Researcher: The target is a DUF2116 family Zn-ribbon domain-containing protein from Bacteroidota: MPSQTQPCKHCGRAVKGRTDKRFCNDGCRNQYHNLRNSCQNNYMRQVNHLLQKNRRILAALFIGASRNKTIVHQQLADQGYQFRYYTHETKTQDGPAKFCYEYGYLPLEGDVLLILHQPSVESTIFAG

The starting design is a 64-residue minibinder: MELDIKVEELADDLEEGGYKPYTFYAQRKGNEDTRYALFLPAEDEEELEERFEEAKRYFEKLLS

Here is the predicted structure of the unmutated complex.
Amino acid sequence: MPSQTQPCKHCGRAVKGRTDKRFCNDGCRNQYHNLRNSCQNNYMRQVNHLLQKNRRILAALFIGASRNKTIVHQQLADQGYQFRYYTHETKTQDGPAKFCYEYGYLPLEGDVLLILHQPSVESTIFAG
Amino acid sequence: MELDIKVEELADDLEEGGYKPYTFYAQRKGNEDTRYALFLPAEDEEELEERFEEAKRYFEKLLS
Repeated sequence: MPSQTQPCKHCGRAVKGRTDKRFCNDGCRNQYHNLRNSCQNNYMRQVNHLLQKNRRILAALFIGASRNKTIVHQQLADQGYQFRYYTHETKTQDGPAKFCYEYGYLPLEGDVLLILHQPSVESTIFAG
Repeated sequence: MELDIKVEELADDLEEGGYKPYTFYAQRKGNEDTRYALFLPAEDEEELEERFEEAKRYFEKLLS
């Protein structure tokens, strides 16, 4: 029965032993985890930055609008808003509203977005 | 607290660094209107399992 050789997750060489052994030695294990931690931290920092930028854009639009809290989708995109990233979304009768922390938007007809503010105790939830 | 957690690969914002972004979603049980998102990278199945446990802890802290 073939069974017990797994490639080392860091260097790729065969690792003999129990099926749960995943590294040649502590050195390979440590280097693997250091590289992965560094990559993960960079990615998470980038996403957090984009979420905060999105929040600031929405906040400025919401606070600056005197009557209609609306904007055309392209105008929001032109300010650098990143539509892929959000903290949560909520279904409404008019469709899903997407939020970056306490500010969000709801798509309306035509490429128009309604800017929303969700004042809540939840603004501290996302502080991490 | 009771959470439903799901994971999806969303590949339309691919990084050139060789890892793939995943989106983890959570909803409170009984609240189908609001879902929360967490974006984490993973390279293989073992790492994805680790990210799922991390996402679970994150959502439990976030929504408790």

How does it sit on the target?

Modeller: All structures and binding effects here are computed predictions, not laboratory measurements. Residues are the binder's unless marked as the target's.

The binder's third strand pairs with a target strand, with backbone hydrogen bonds from Asp33, Arg35 and Ala37 to target Lys91, Glu89 and Thr87. Further along, Phe39, Leu40 and Pro41 meet the target helix bearing Gln40, Tyr43, Met44 and Val47. The binder's helix adds salt bridges to target Lys9, Arg22 and Arg36.

Researcher: Phe39 rests against target Val47, Tyr85 and Tyr86. What does Phe39→Ala do?

Modeller: It is predicted to be harmless. The pose shifts, and alanine keeps only target Tyr85, so the ring appears dispensable. The starting design remains the current lead, on which each mutant is built.

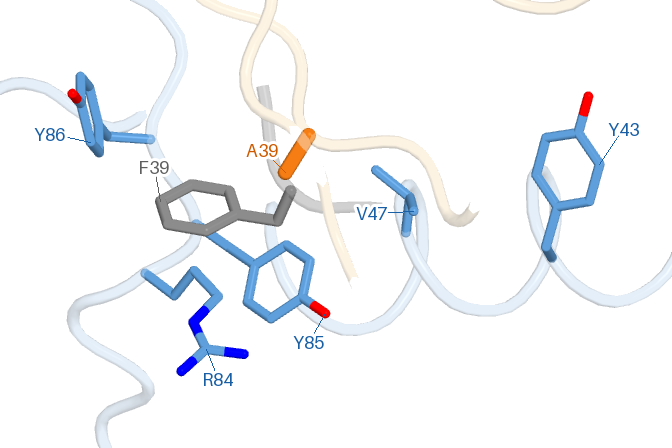
Phe39→Ala near target Val47, Tyr85 and Tyr86, with the old side chain gray, the new one orange and target residues blue. Here and below, any dashes link polar atoms that lie close in one sampled model; the text counts only contacts that most of the models share.

Researcher: And Tyr25→Arg, where the tyrosine leans on target Tyr86?

Modeller: Predicted affinity is about the same, so the mutation is not kept. Arginine hydrogen-bonds to target Tyr86, perhaps an even trade for the ring's packing.

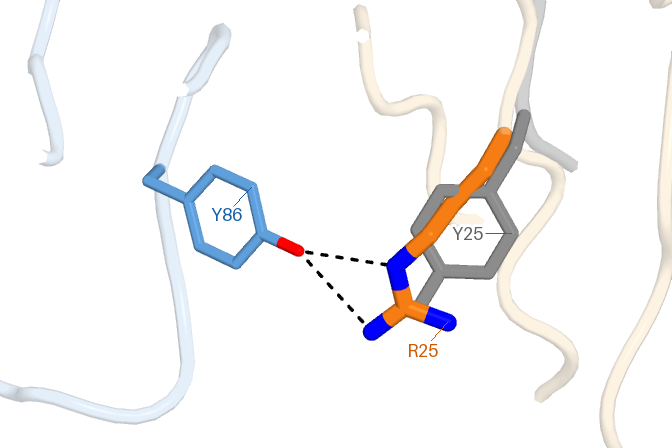
Tyr25→Arg beside target Tyr86.

Researcher: In the helix, Glu47 forms a salt bridge with target Arg36, and Arg51 lies against target Gln40. What about Glu47→Asp with Arg51→Ser?

Modeller: The pair is predicted to boost binding, and this mutant becomes the current lead. Asp47 keeps the bridge, Ser51 hydrogen-bonds to target Arg36 and Gln40, and Glu50 settles against that arginine. Removing a long, positive side chain near target Arg36 plausibly helps, though neither mutation is isolated.

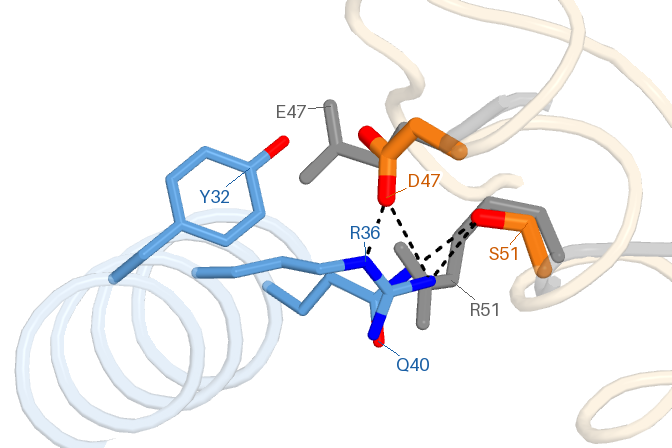
Glu47→Asp and Arg51→Ser with target Tyr32, Arg36 and Gln40.

Researcher: Back at the ring touching target Val47, Tyr85 and Tyr86, how does Phe39→Pro fare?

Modeller: It underperforms the current lead in silico and is dropped. Proline touches only target Tyr85, and Tyr25 loses target Tyr86. Since alanine is tolerated, the likely cause is proline's constrained backbone, which suits strands poorly.

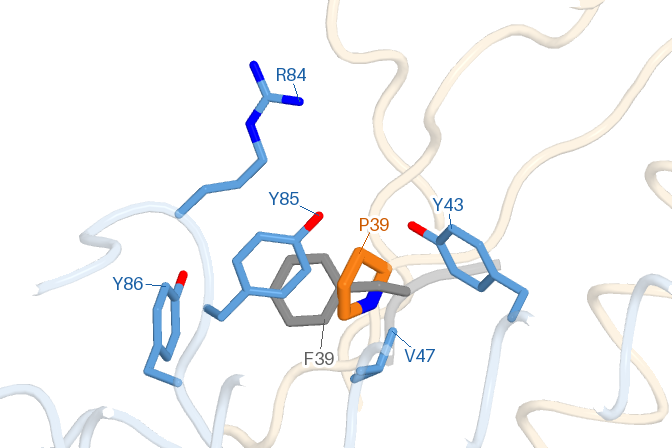
Phe39→Pro near target Val47, Tyr85 and Tyr86.

Researcher: Pro21 sits on target Tyr43, while Glu32 only grazes target Lys91. What of Pro21→Asn plus Glu32→Met?

Modeller: They are neutral by the score and are left behind. Both replacements make much the same contacts, suggesting some latitude at these positions.

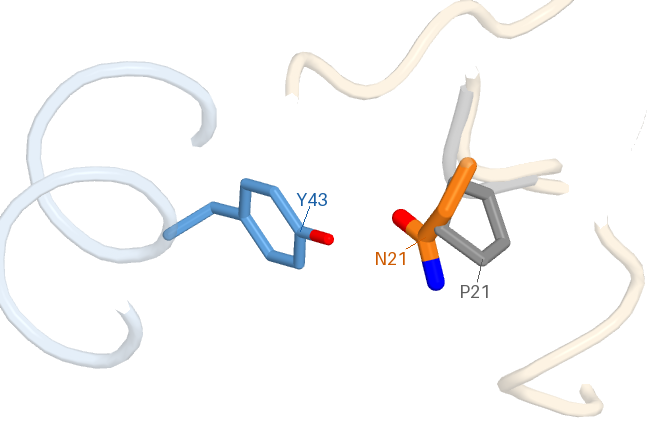
Pro21→Asn beside target Tyr43.

Researcher: What about Thr23→Pro with Ala37→Gly? Thr23, in the second strand, has no lasting target contact, while Ala37 touches target Tyr86 and pairs with target Thr87.

Modeller: Predicted affinity is far lower, so neither is kept. The binder cannot be placed reliably, leaving no contacts to interpret. Both proline and glycine tend to destabilize strands, so either could be undermining the sheet.

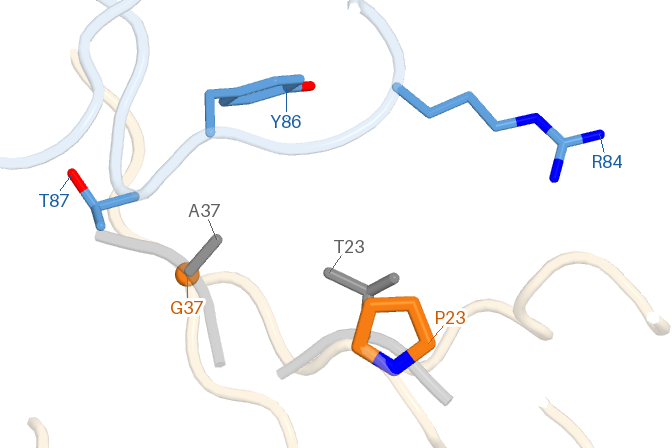
Ala37→Gly and Thr23→Pro with target Arg84, Tyr86 and Thr87.

Researcher: Asp33 bonds through its backbone to target Lys91, and Phe39 still meets target Val47, Tyr85 and Tyr86. How do Asp33→Val and Phe39→Lys do together?

Modeller: They are predicted to diminish binding greatly and are discarded. No dependable pose emerges. A lysine charge may be costly in that largely hydrophobic patch, but the valine could also be responsible.

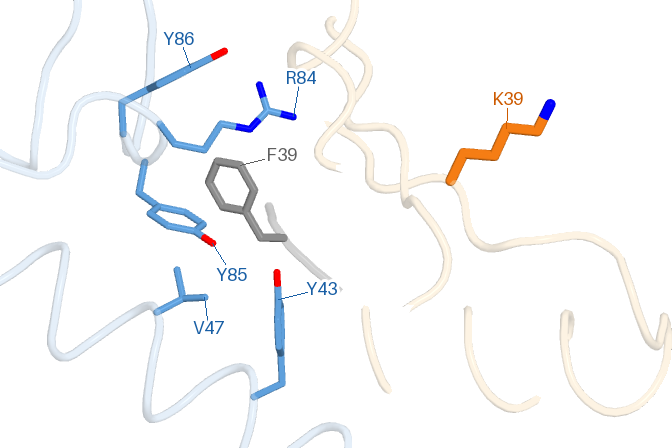
Phe39→Lys, laid onto the earlier design's pose, near target Val47, Arg84, Tyr85 and Tyr86.

Researcher: Take Pro41→Val, Glu54→Gln and Leu62→Pro. Pro41 touches target Gln40 and Tyr43, Glu54 bonds to target Arg36 and Gln40, and Leu62 covers target Ile125 and Phe126.

Modeller: That mutant is inferior by the score, and the current lead stands. Val41 adds a backbone hydrogen bond to target Gln40, but Gln54 and Pro62 disengage. The pose shifts, and Glu46 loses its bridges to target Lys9 and Arg22. The lost charge or the helical proline may outweigh anything valine offers.

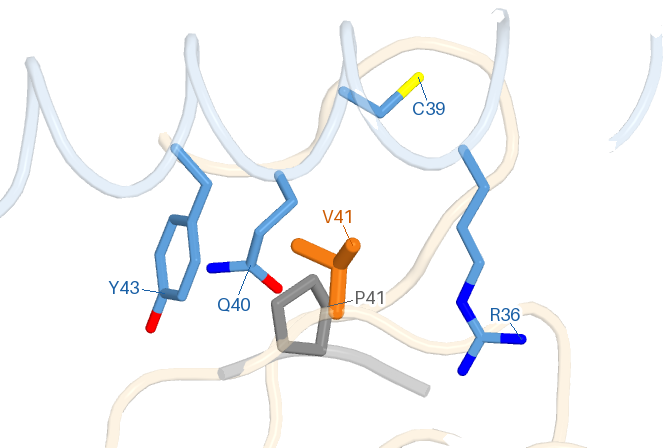
Pro41→Val with target Cys39, Gln40 and Tyr43.

Researcher: In the loops, Leu10 contacts target Arg84 and Asp33 pairs with target Lys91. What happens with Leu10→Gln and Asp33→Lys?

Modeller: Predicted binding hardly moves, and neither is adopted. Gln10 only brushes target Arg84, while Lys33 keeps the pairing and adds a backbone hydrogen bond to target Thr90. The charge reversal is probably tolerated because this position works through its backbone.

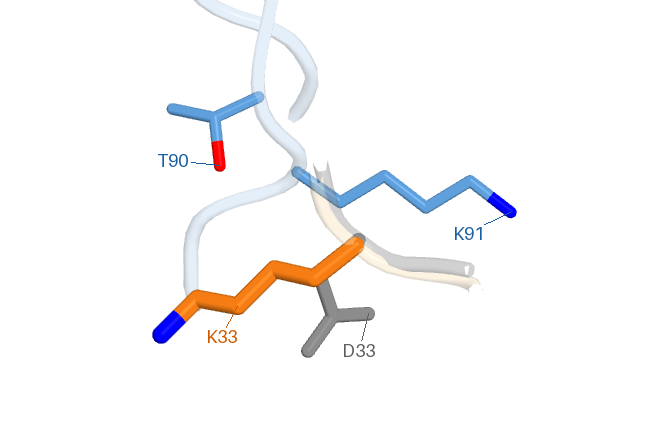
Asp33→Lys beside target Thr90 and Lys91.

Researcher: And Pro41→Ile alone, at the strand position facing target Gln40 and Tyr43?

Modeller: Predicted affinity is higher, making this the current lead. Isoleucine keeps both contacts, reaches target Cys39 and makes a backbone hydrogen bond to target Gln40. Replacing proline frees an amide hydrogen, and the branched side chain probably fits the helix surface well. Valine makes such a bond too, hinting that its companion mutations cause that earlier setback.

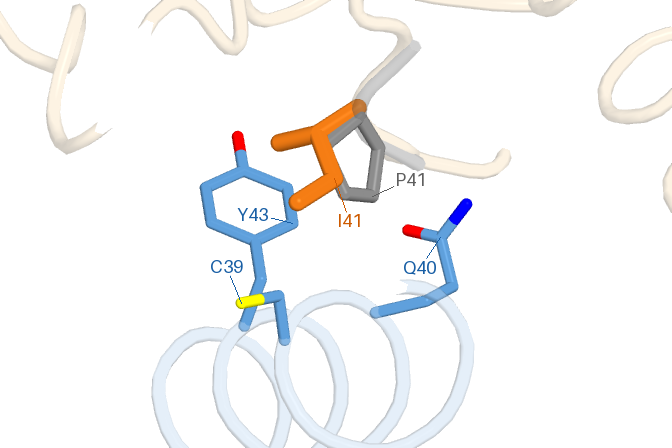
Pro41→Ile with target Cys39, Gln40 and Tyr43.

Researcher: Ala11 skims target Arg84, and Tyr19 lies on target Arg36 and Cys39. What about Ala11→Asp with Tyr19→Phe?

Modeller: The mutant ties with the current lead in silico and is set aside. Asp11 makes a backbone hydrogen bond to target Arg84, and Phe19 adds target Tyr32. Losses elsewhere, including Ser51's bond to target Gln40, may offset those gains.

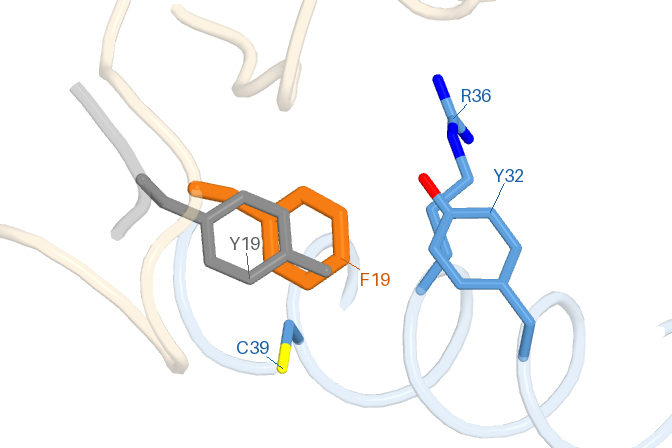
Tyr19→Phe with target Tyr32, Arg36 and Cys39.

Researcher: What does Ala11→Asp do by itself, on the fringe of target Arg84?

Modeller: It is predicted to be harmless, but is not retained. The aspartate scarcely reaches target Arg84, whose salt bridge passes from Asp13 to Asp12. This loop may already have enough acidic partners for it.

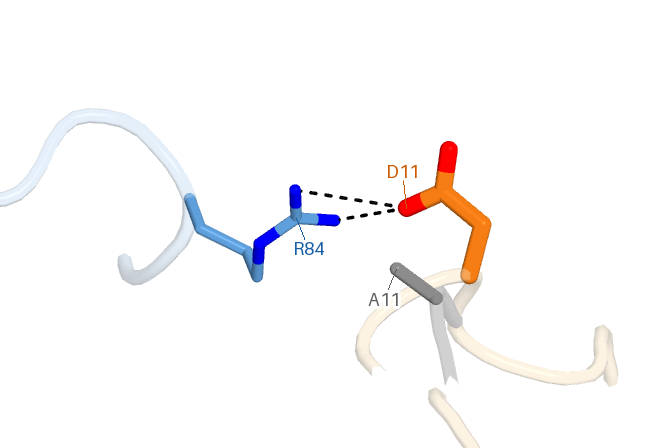
Ala11→Asp near target Arg84.

Researcher: Leu40 nestles against target Gln40 and Met44. How about Leu40→Met?

Modeller: The two are level by the score, so leucine stays. Methionine touches the same residues, as might be expected from a similarly sized hydrophobic side chain.

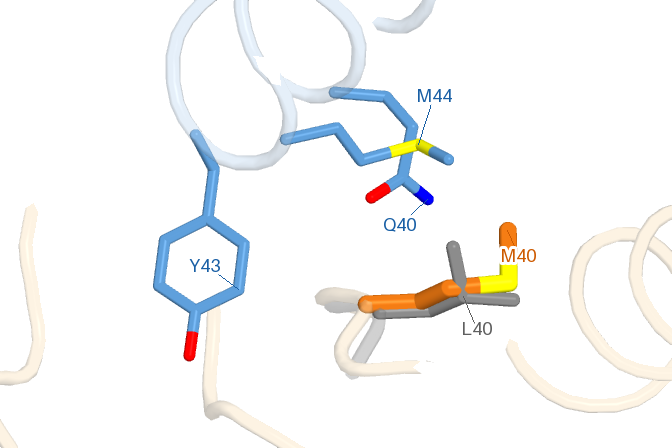
Leu40→Met with target Gln40, Tyr43 and Met44.

Researcher: And Asp44→Asn, in a loop just within reach of target Lys9?

Modeller: Predicted affinity is essentially unchanged, and so the current lead holds. Asn44 has no persistent contact, and Glu46 loses its bridge to target Lys9, suggesting that bridge is not essential.

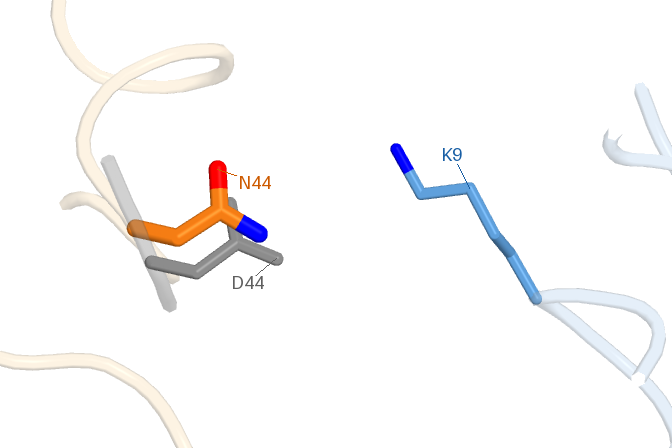
Asp44→Asn near target Lys9.

Researcher: Consider Thr34→Val, Phe39→Pro and Ile41→Pro. Thr34 touches target His88 and hydrogen-bonds to target Thr90. Phe39 now meets target Tyr43, Val47 and Tyr85, and Ile41 meets target Cys39, Gln40 and Tyr43.

Modeller: The combination is predicted to be very harmful and is dropped. The pose shifts, Val34 loses the hydrogen bond, and Pro41 keeps only target Tyr43. Pro39 retains target Tyr85 and gains a backbone bond to target Tyr43. Each proline is disfavored in a single comparison, so together they probably explain much of the decline.

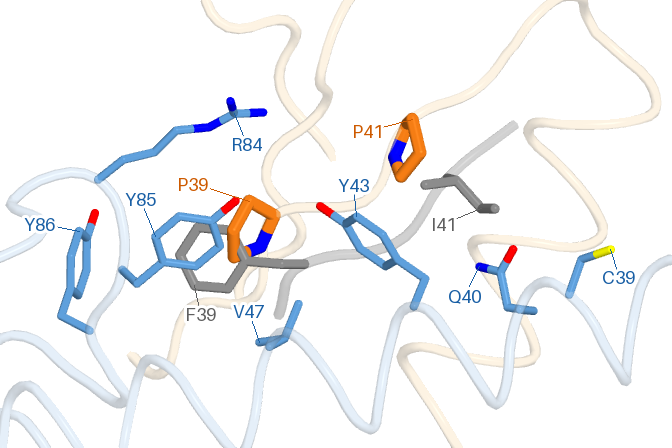
Phe39→Pro and Ile41→Pro with target Gln40, Tyr43, Val47 and Tyr85.

Researcher: What about Tyr25→Phe, Tyr36→Met and Phe39→Asn? Tyr25 now hardly meets target Tyr86, Tyr36 rests on target His88 and Phe126, and Phe39 on target Tyr43, Val47 and Tyr85.

Modeller: This mutant outperforms the current lead in silico and replaces it. Phe25 presses against target Tyr86, Met36 moves to target Ile125, and Asn39 keeps target Tyr43 and Val47. Asp12 gains hydrogen bonds to target Tyr43 and Tyr85. A smaller residue at 39 might let that loop approach, but no single mutation can take the credit.

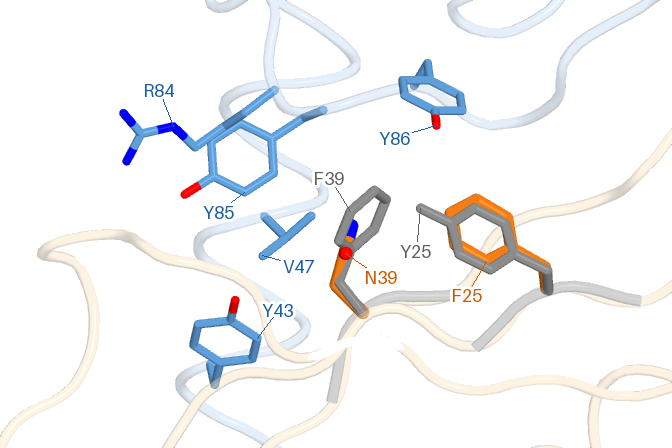
Phe39→Asn and Tyr25→Phe with target Tyr43, Val47, Tyr85 and Tyr86.

Researcher: Which design is best overall?

Modeller: The one carrying Tyr25→Phe, Tyr36→Met, Phe39→Asn, Pro41→Ile, Glu47→Asp and Arg51→Ser. It is far superior to the start by the score, with a confidently predicted interface.

Its sequence is: MELDIKVEELADDLEEGGYKPYTFFAQRKGNEDTRMALNLIAEDEEDLEESFEEAKRYFEKLLS

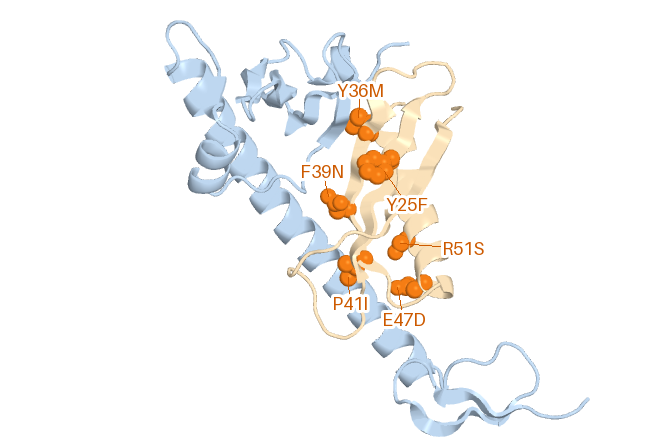
The whole final complex, with the target pale blue, the binder pale orange and side chains that differ from the start as orange spheres.

Researcher: So what does this target want from a binder?

Modeller: The predictions favor an intact strand pairing with target Thr87, Glu89 and Lys91 through the backbone of binder positions 37, 35 and 33. Against the target helix, they favor leucine or methionine at 40 and isoleucine at 41, which offers both packing and a backbone bond to target Gln40. Position 39 needs no ring, accepting alanine and, in combination, asparagine.

Around target Arg36, the favored arrangement has acidic residues at 47, 50 and 54, with a small hydrogen-bonding serine at 51. The best design also puts Phe25 on target Tyr86, and hydrophobic side chains at 36, 62 and 63 on the patch formed by target Ile125 and Phe126.

The clearest thing to avoid is proline at 39 or 41. Proline at 23 or 62, glycine at 37, lysine at 39, valine at 33 and glutamine at 54 are also suspect, although the predictions count against them only in combinations.